# Maturing a three-helix minibinder, one mutant at a time

Target, a YseE-family type III secretion system protein from Methylomagnum ishizawai: MARTTSYEEASREAAILRDAIVAIENAERLPVLQRGERSQLYNAKTALEYALLRIAIDLLEQRIGTAEASE

Starting binder, an 80-residue minibinder: MSEEEEEERLVQRLISIVRSRLREAEDYDDDDDDDDDDDEERRRNRRMLKRQLRLLLRLVEQAKGDPSAIAAVLEILVAA

Backbone model:
Amino acid sequence: MARTTSYEEASREAAILRDAIVAIENAERLPVLQRGERSQLYNAKTALEYALLRIAIDLLEQRIGTAEASE
Amino acid sequence: MSEEEEEERLVQRLISIVRSRLREAEDYDDDDDDDDDDDEERRRNRRMLKRQLRLLLRLVEQAKGDPSAIAAVLEILVAA
Repeated sequence: MARTTSYEEASREAAILRDAIVAIENAERLPVLQRGERSQLYNAKTALEYALLRIAIDLLEQRIGTAEASE
Repeated sequence: MSEEEEEERLVQRLISIVRSRLREAEDYDDDDDDDDDDDEERRRNRRMLKRQLRLLLRLVEQAKGDPSAIAAVLEILVAA
């Protein structure tokens, strides 16, 4: 059975992603890191940012689609 | 300040945040060193991120007449 993503579920998932992004940003600043290690953290952060944007885009597409369908 | 101006300021805040993230993605590309294999994956990931940010900007423009949608997206991106 397909589940519809609610705003509350999207908000919870986004909070998890934002927390992970902040943790990676903090880790990127550590002076102990070598260039290759910092690069891998950046790639992971980029993937999390992409997922966060996907949540936001899905929310907007639902709202825009609902507005168009109300005709 | 009117309600219409407050709603417009909410939209402008969201646009500013998304543009700031897009600018950051573009600045990182300028610092890119492309002399190793991992750089191709990073460049591809940055390009996809930039496309997502541009799509989000377009959708915000389409949805800016819906303040509750704009507020919801702001909470997704920034947190309360």

Bacteria use type III secretion systems to inject proteins into host cells. Every structure here is a computed model, and whether a mutation raises, lowers or preserves binding is likewise judged by computation, not measured.

## The site

The target offers the binder a surface made of helices. Its middle is largely nonpolar, with Leu52, Leu53, Ile55, Ala56, Ile57, Leu60 and Ile64. Around this lie tyrosines (Tyr7, Tyr42, Tyr50) and charged residues (Arg18, Glu49, Glu61, Arg63).

The starting binder covers this surface mainly with its second and third helices. Helix 2 lays Leu49, Leu53, Leu55, Leu56 and Leu59 along the nonpolar middle. Helix 3 adds Val73 and Ile76, while Glu75 hydrogen-bonds to the target's Tyr7. Helix 1 contributes Tyr28, which rests against the target's Tyr42. Each mutant below is built on the best design so far and compared with it.

## Glutamate 24 to asparagine, with leucine 77 to valine

Binder Glu24, on helix 1, has no steady contact with the target. Leu77, on helix 3, lightly touches the target's Arg18, Leu52, Leu53 and Ala56.

Shown here is the binder carrying both mutations, which is predicted to underperform the best design so far, so that design stays. Val77 no longer holds any steady contact, and neighboring Ile76 loses the target's Ala10 and Ser11. The smaller valine probably fills this nonpolar area less well, though the pair leaves the share of each mutation open.

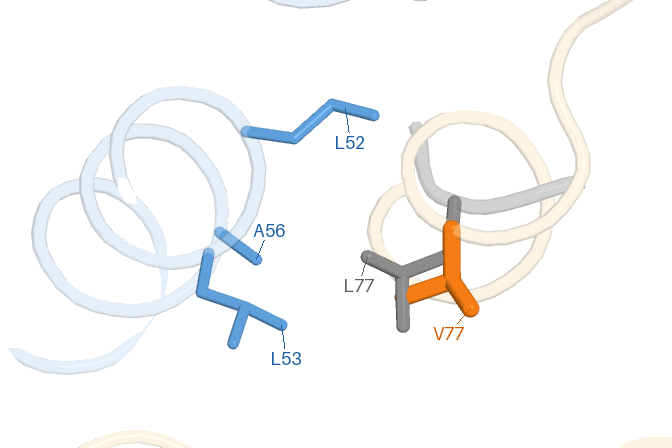
Leucine 77 to valine, with the old side chain gray, the new one orange and the target's Leu52, Leu53 and Ala56 blue. Dashes in these pictures mark polar contacts in a single prediction; the text counts only contacts that most of the models share.

## Leucine 49 to isoleucine

Leu49 sits on binder helix 2, against the target's Thr46, Glu49 and Tyr50.

When leucine 49 to isoleucine is modeled, the predicted complex is about as stable as before, and the best design so far is kept. Ile49 holds all three neighbors and also reaches the target's Leu53. The two side chains are equally large and equally nonpolar, which likely explains the tolerance.

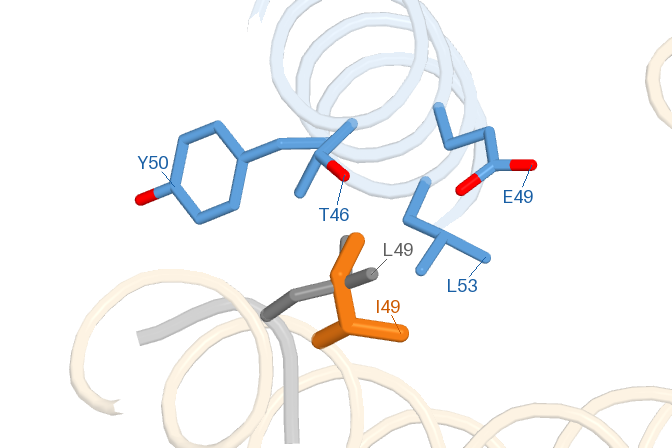
Leucine 49 to isoleucine, beside the target's Thr46, Glu49, Tyr50 and Leu53.

## Valine 73 to phenylalanine

Val73 is on binder helix 3, where it packs against the target's Leu60.

Valine 73 to phenylalanine yields a binder that is predicted to grip the target far less firmly than the best design so far, and it is dropped. The model cannot place this mutant reliably against the target, so there are no new contacts to read. A likely reason is size: the bulky aromatic ring may not fit where a small valine did.

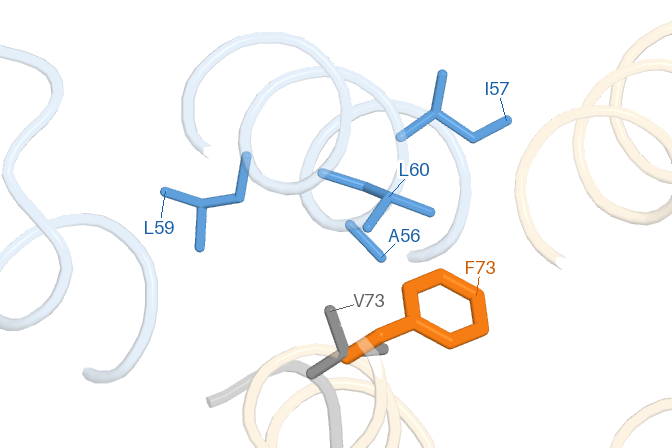
Valine 73 to phenylalanine, near the target's Ala56, Ile57, Leu59 and Leu60.

## Glutamate 24 to leucine, with isoleucine 76 to leucine

Glu24 again starts without a steady contact. Ile76, on binder helix 3, nestles among the target's Ala10, Ser11, Ala14, Ile55 and Ala56, and its backbone hydrogen-bonds to the target's Arg18.

According to the prediction, this double mutant binds the target about as well as the best design so far, which remains in place. Leu76 keeps the backbone bond and the contacts with Ala10, Ser11 and Ala14. It gains the target's Tyr7 but gives up Ile55 and Ala56. Leu24 still touches nothing steadily. One nonpolar side chain appears able to stand in for another of equal size at position 76.

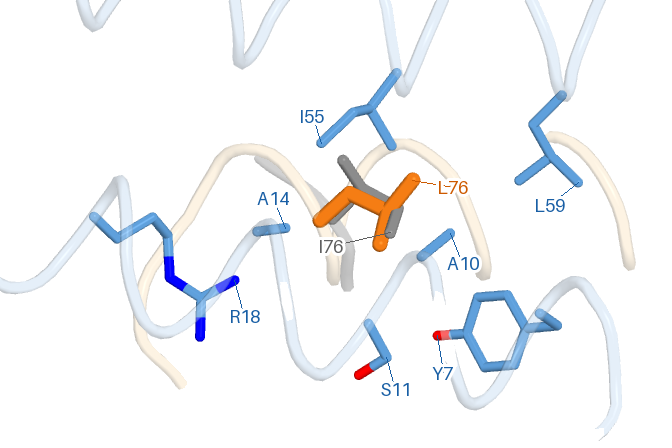
Isoleucine 76 to leucine, among the target's Tyr7, Ala10, Ser11, Ala14, Arg18, Ile55 and Leu59.

## Isoleucine 76 to glutamate

The same binder position now receives a charged side chain in place of the isoleucine that packs among the target's Ala10, Ser11, Ala14, Ile55 and Ala56.

Shown here is the binder carrying isoleucine 76 to glutamate, which is predicted to fall far short of the best design so far and is not carried forward. Glu76 does find partners: a salt bridge with the target's Arg18 and a hydrogen bond to Ser11. It loses Ala10, Ile55 and Ala56, however. The new polar contacts probably do not repay the cost of placing a charge in a nonpolar setting.

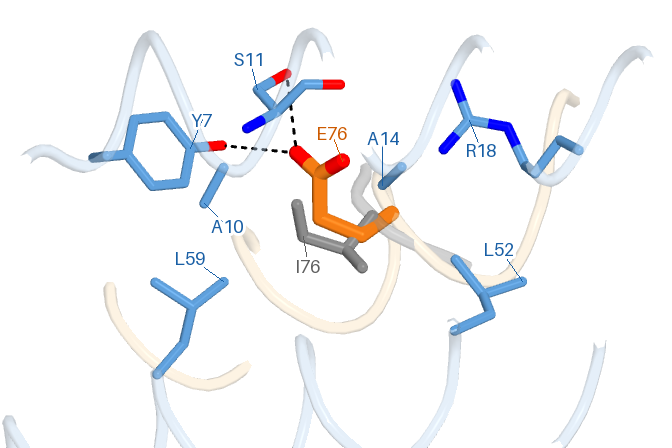
Isoleucine 76 to glutamate, with the target's Tyr7, Ala10, Ser11, Ala14, Arg18, Leu52 and Leu59.

## Leucine 55 to isoleucine, with glutamine 62 to arginine

Both residues are on binder helix 2. Leu55 packs against the target's Ile57, and Gln62 against its Ile64.

When the two mutations are modeled together, the complex is predicted to be about as stable as before, and the best design so far stands. Ile55 still meets Ile57. Arg62 keeps Ile64 and adds a salt bridge with the target's Glu68. That extra bridge brings no visible benefit, perhaps because a charge pair at a surface exposed to water often adds little.

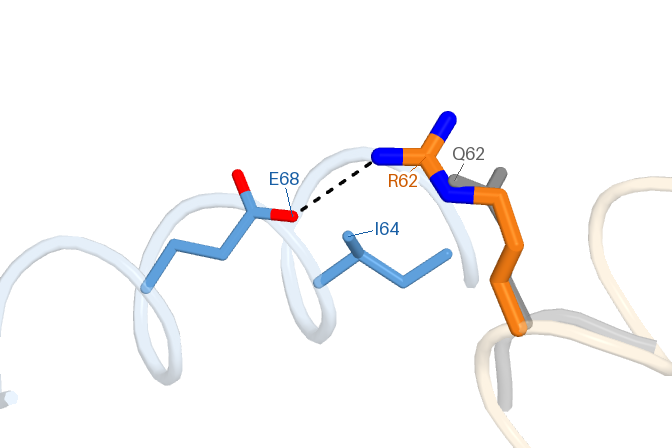
Glutamine 62 to arginine, facing the target's Ile64 and Glu68.

## Glutamate 75 to arginine, with leucine 77 to histidine

On binder helix 3, Glu75 hydrogen-bonds to the target's Tyr7, and its backbone bonds to Arg18. Leu77 has its light contacts with Arg18, Leu52, Leu53 and Ala56.

The pair yields a binder that is expected to grip the target far less firmly than the best design so far, which is retained. Arg75 loses both hydrogen bonds and only grazes Tyr7 and Arg18, while His77 packs against Leu53. Putting a positive charge close to the target's positive Arg18 is a plausible cause, but the more polar histidine may contribute too, and the pair cannot tell them apart.

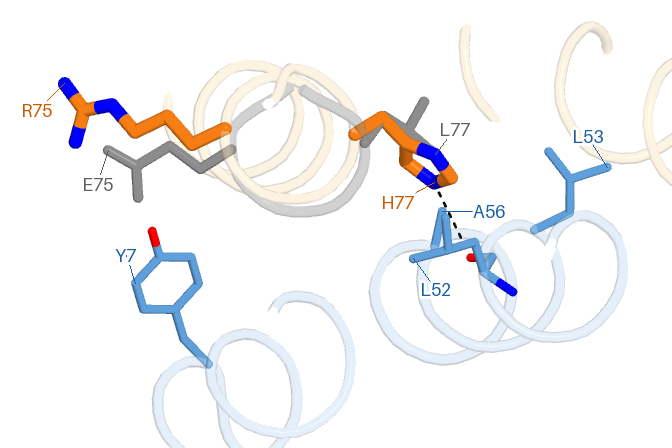
Glutamate 75 to arginine and leucine 77 to histidine, near the target's Tyr7, Leu52, Leu53 and Ala56.

## Isoleucine 76 to methionine

Ile76 of the binder, with its nonpolar neighbors and its backbone bond to the target's Arg18, is now replaced by a longer, flexible side chain.

According to the prediction, the methionine mutant binds the target about as well as the best design so far, so nothing changes hands. Met76 touches the target's Tyr7, Ala10, Ala14 and Ile55, and the backbone bond persists. It loses Ser11 and Ala56. Methionine is nonpolar as well, which likely suits it to these surroundings.

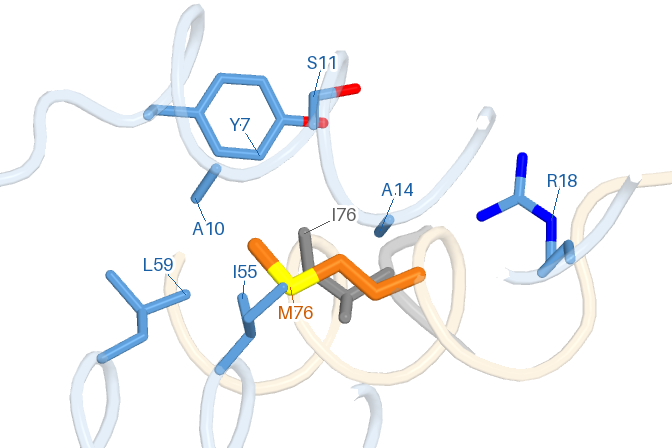
Isoleucine 76 to methionine, among the target's Tyr7, Ala10, Ser11, Ala14, Arg18, Ile55 and Leu59.

## Alanine 63 to valine

Ala63 lies toward the end of binder helix 2 and packs against the target's Ile64.

Shown here is the binder carrying alanine 63 to valine, which is predicted to roughly match the best design so far, and that design is kept. Val63 still packs on Ile64, while the binder's Leu59 loses its contact with the target's Glu61. The slightly larger nonpolar side chain seems to be accommodated without adding much.

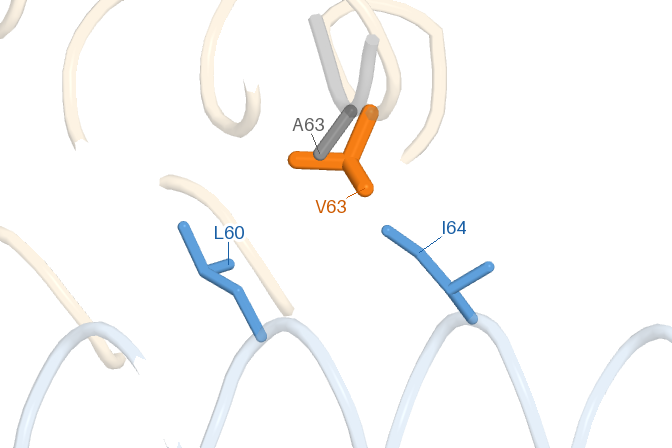
Alanine 63 to valine, beside the target's Leu60 and Ile64.

## Aspartate 66 to glutamate, with valine 73 to isoleucine

Asp66, in the loop between binder helices 2 and 3, forms a salt bridge with the target's Arg63. Val73 packs against the target's Leu60.

When both mutations are modeled, the complex is predicted to be less stable, and the best design so far remains. Ile73 reaches more of the target, touching Ala56, Leu59 and Leu60. Glu66, though, loses the bridge to Arg63 and just brushes Ala67. The lost charge pairing may outweigh the added packing, but the two effects are not separated here.

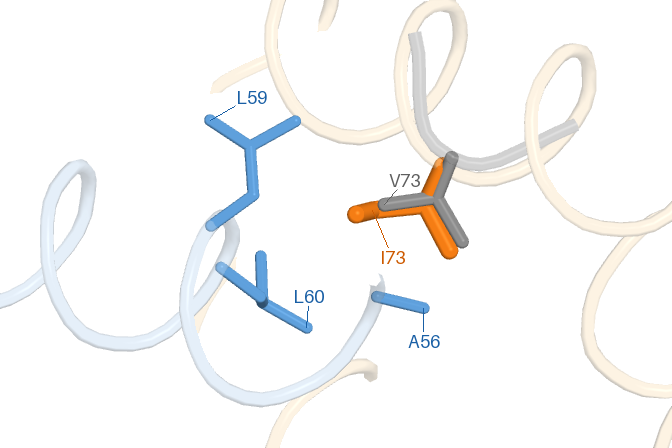
Valine 73 to isoleucine, against the target's Ala56, Leu59 and Leu60.

## Tyrosine 28 to glutamate

Tyr28, on binder helix 1, packs against the target's Tyr42.

Tyrosine 28 to glutamate yields a binder that is predicted to grip the target more firmly than its predecessor, and it becomes the best design so far. Glu28 still packs on Tyr42 and now hydrogen-bonds to it. Nearby, the binder's Asn45 gains a hydrogen bond to the target's Asn43, while Arg42 loses its bond to Ser39. The new polar link to Tyr42 is a likely source of the gain.

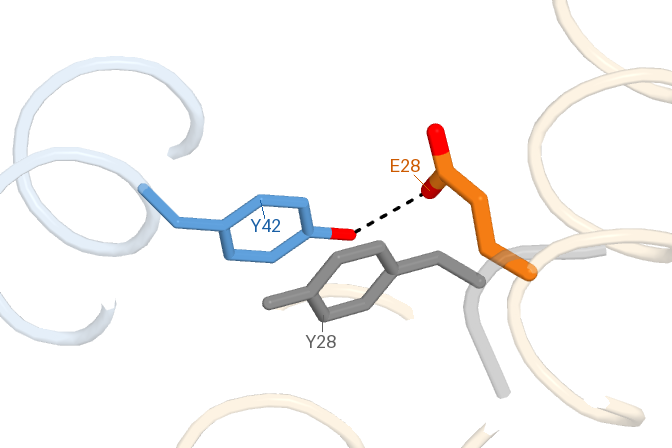
Tyrosine 28 to glutamate, facing the target's Tyr42.

## Aspartate 32 to glutamate, with alanine 79 to proline

Asp32 sits in a binder loop without a steady target contact. Ala79, near the end of the chain, only grazes the target's Arg18.

According to the prediction, this mutant binds the target about as well as the best design so far, so the glutamate 28 design carries on. Glu32 still has no steady contact, and Pro79 grazes Arg18 just as alanine did. Neither residue has much of a hold on the target to lose.

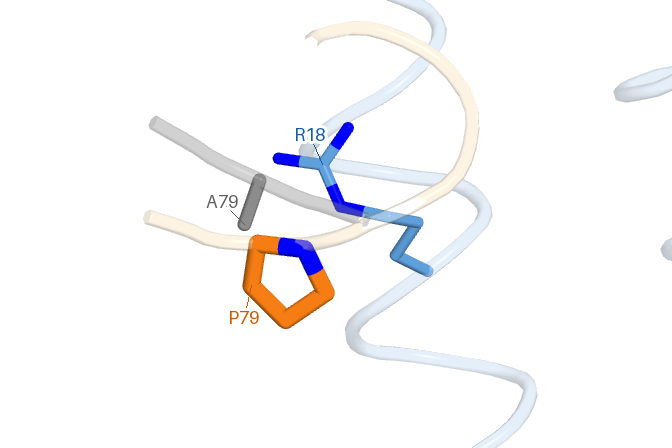
Alanine 79 to proline, near the target's Arg18.

## Glutamate 28 to phenylalanine

Glu28, now part of the best design so far, both packs on and hydrogen-bonds to the target's Tyr42.

Shown here is the binder carrying phenylalanine at this position, which is predicted to underperform the best design so far, so glutamate stays. Phe28 still packs on Tyr42 but cannot hydrogen-bond through its side chain. Asn45 also loses its contacts with the target's Asn43 and Thr46. Aromatic packing alone appears to be a poor substitute for the polar link.

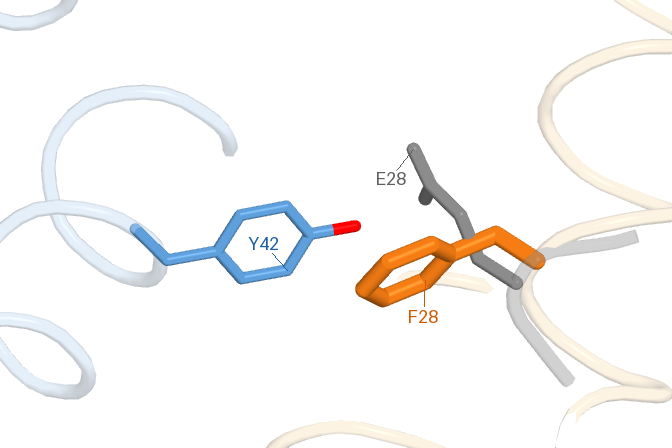
Glutamate 28 to phenylalanine, against the target's Tyr42.

## Methionine 48 to alanine

Met48, on binder helix 2, packs against the target's Tyr50.

When methionine 48 to alanine is modeled, the complex is predicted to be about as stable as before, and the best design so far does not change. Ala48 still meets Tyr50 despite being much smaller. Most of the methionine side chain therefore seems dispensable here.

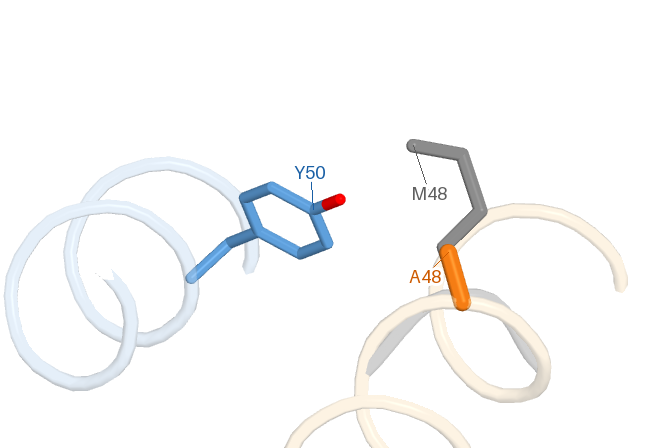
Methionine 48 to alanine, beside the target's Tyr50.

## Leucine 55 to lysine, with glutamate 75 to asparagine

Leu55 of the binder packs on the target's Ile57. Glu75 hydrogen-bonds to Tyr7, with its backbone bonded to Arg18.

The pair yields a binder that, by prediction, grips the target about as firmly as the best design so far, which is kept. Lys55 still packs on Ile57 and forms a salt bridge with the target's Glu61. Asn75 preserves both hydrogen bonds. Asparagine is polar like glutamate, which may be why it can keep the link to Tyr7.

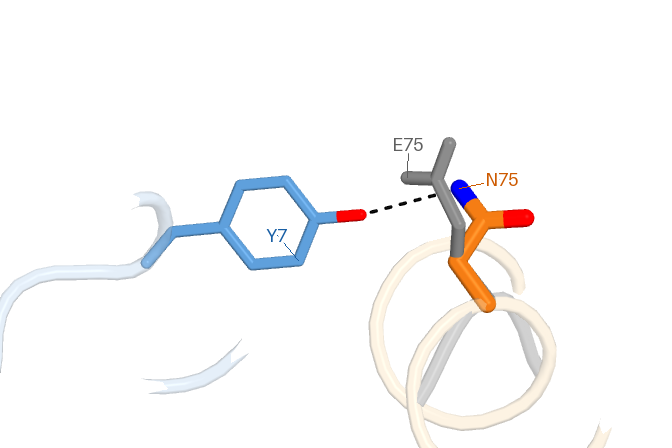
Glutamate 75 to asparagine, facing the target's Tyr7.

## Glutamate 28 to glycine, with leucine 59 to alanine

Glu28 holds the target's Tyr42 from binder helix 1. Leu59, on helix 2, packs among the target's Ile57, Leu60, Glu61 and Ile64.

According to the prediction, the double mutant binds the target worse than the best design so far and is set aside. Gly28 has no steady contact, and Ala59 keeps only Leu60. Both side chains shrink and both lose contacts, so either loss, or the two together, could account for the result.

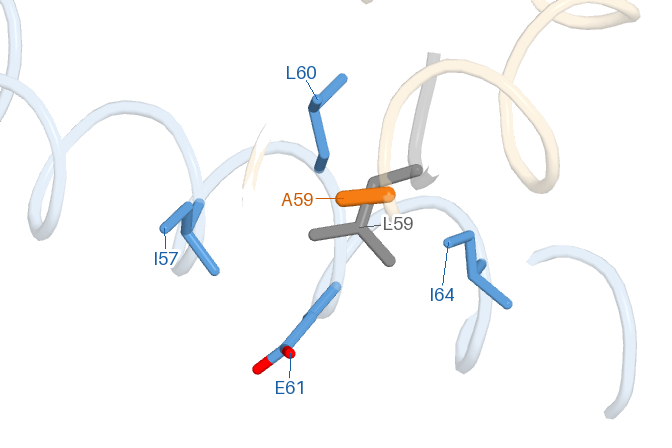
Leucine 59 to alanine, among the target's Ile57, Leu60, Glu61 and Ile64.

## Arginine 21 to asparagine

In the best design so far, Arg21 on binder helix 1 forms a salt bridge with the target's Glu49.

Shown here is the binder carrying arginine 21 to asparagine, which is predicted to underperform that design, so arginine is retained. Asn21 has no steady contact, and the binder's Asn45 loses its hydrogen bond to the target's Asn43. Asparagine carries no charge to pair with Glu49, which probably explains the drop.

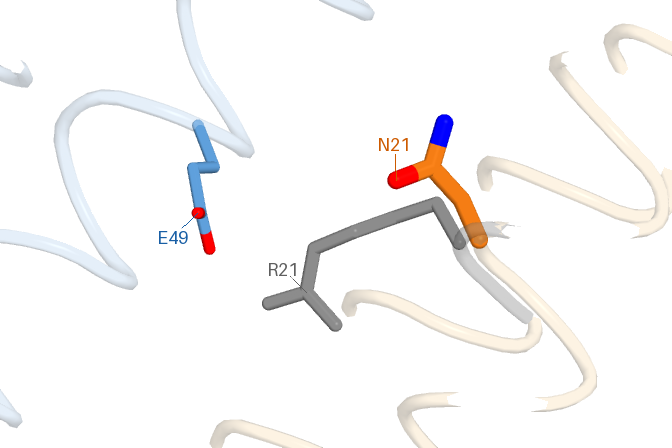
Arginine 21 to asparagine, opposite the target's Glu49.

## Arginine 9 to alanine, with aspartate 39 to alanine

Arg9, on binder helix 1, and Asp39, at the start of helix 2, both lack steady contacts with the target.

When the two mutations are modeled together, the complex is predicted to be more stable, and this mutant becomes the best design so far. Neither alanine touches the target steadily. The one gain is a hydrogen bond from the binder's Arg42 to the target's Ser39. The contacts do not really explain the improvement, nor do they show which mutation matters.

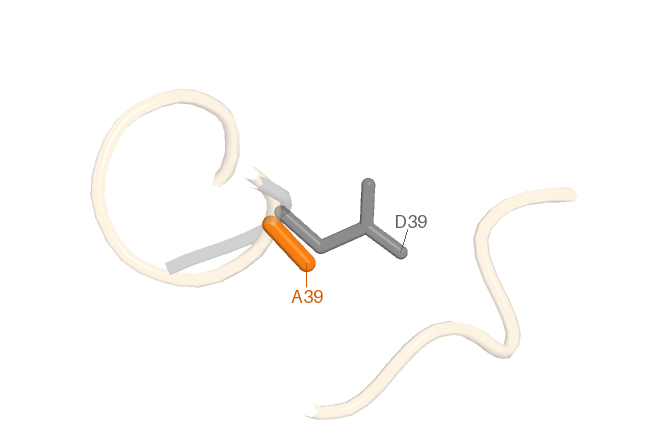
Aspartate 39 to alanine, with no target residue close enough to be drawn.

## Alanine 79 to proline

This mutation returns by itself, on the updated design. Ala79 still only grazes the target's Arg18.

Alanine 79 to proline yields a binder that is predicted to grip the target about as firmly as the best design so far, which is not replaced. Pro79 grazes Arg18 in the same way, although Ile76 loses its contacts with the target's Tyr7 and Ser11. A position with so slight a contact probably has little influence.

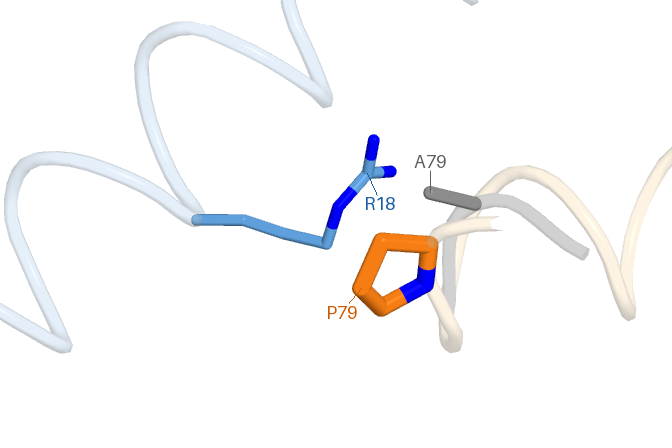
Alanine 79 to proline, near the target's Arg18.

## The final design

The overall best is the starting binder with tyrosine 28 to glutamate, arginine 9 to alanine and aspartate 39 to alanine. It is predicted to bind far better than the start, with a confidently modeled interface.

Final binder: MSEEEEEEALVQRLISIVRSRLREAEDEDDDDDDDDDDAEERRRNRRMLKRQLRLLLRLVEQAKGDPSAIAAVLEILVAA

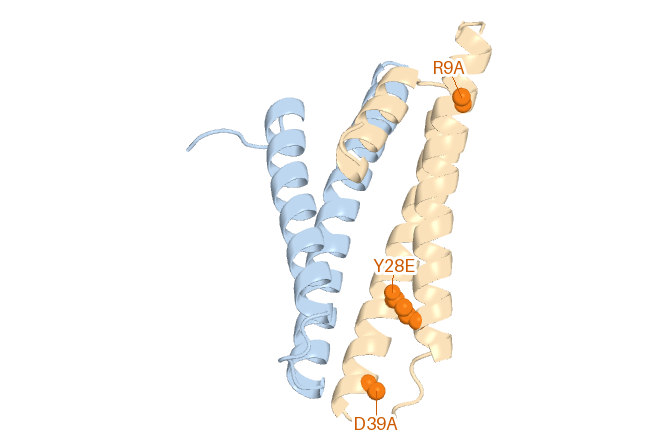
The whole final complex, target pale blue and binder pale orange, with the side chains that differ from the start as orange spheres.

## What this target wants from a binder

The predictions favor a nonpolar core framed by well-matched polar contacts. At binder position 76, facing the target's Ala10, Ala14 and Ile55, isoleucine, leucine and methionine all serve, while glutamate is strongly disfavored despite its salt bridge. Position 73 favors valine. Phenylalanine fares far worse, and isoleucine was tried only alongside a change at Asp66, so its own effect is unclear. Leucine looks sensible at 59 and 77, though its replacements there were always tested in pairs.

At the edge, position 28 favors glutamate, which can both pack on and hydrogen-bond to the target's Tyr42; tyrosine and phenylalanine are predicted to do less well. Position 21 favors a positive charge opposite the target's Glu49. At 75, near Tyr7 and Arg18, glutamate works and asparagine seems tolerated, while arginine appears only in a much weaker pair. Keeping Asp66 opposite Arg63 is prudent, but not proven by itself.

Positions 48, 49, 63 and 79 accept the substitutions tried, so they offer freedom rather than clear gains. Position 55 also seems tolerant, though only in pairs. What to avoid is a charge buried in the nonpolar middle, a bulky ring at 73, or the loss of a charged partner at the rim. The helpful alanines at 9 and 39 add a caution: a predicted gain can come from residues that never touch the target, for reasons the contacts do not reveal.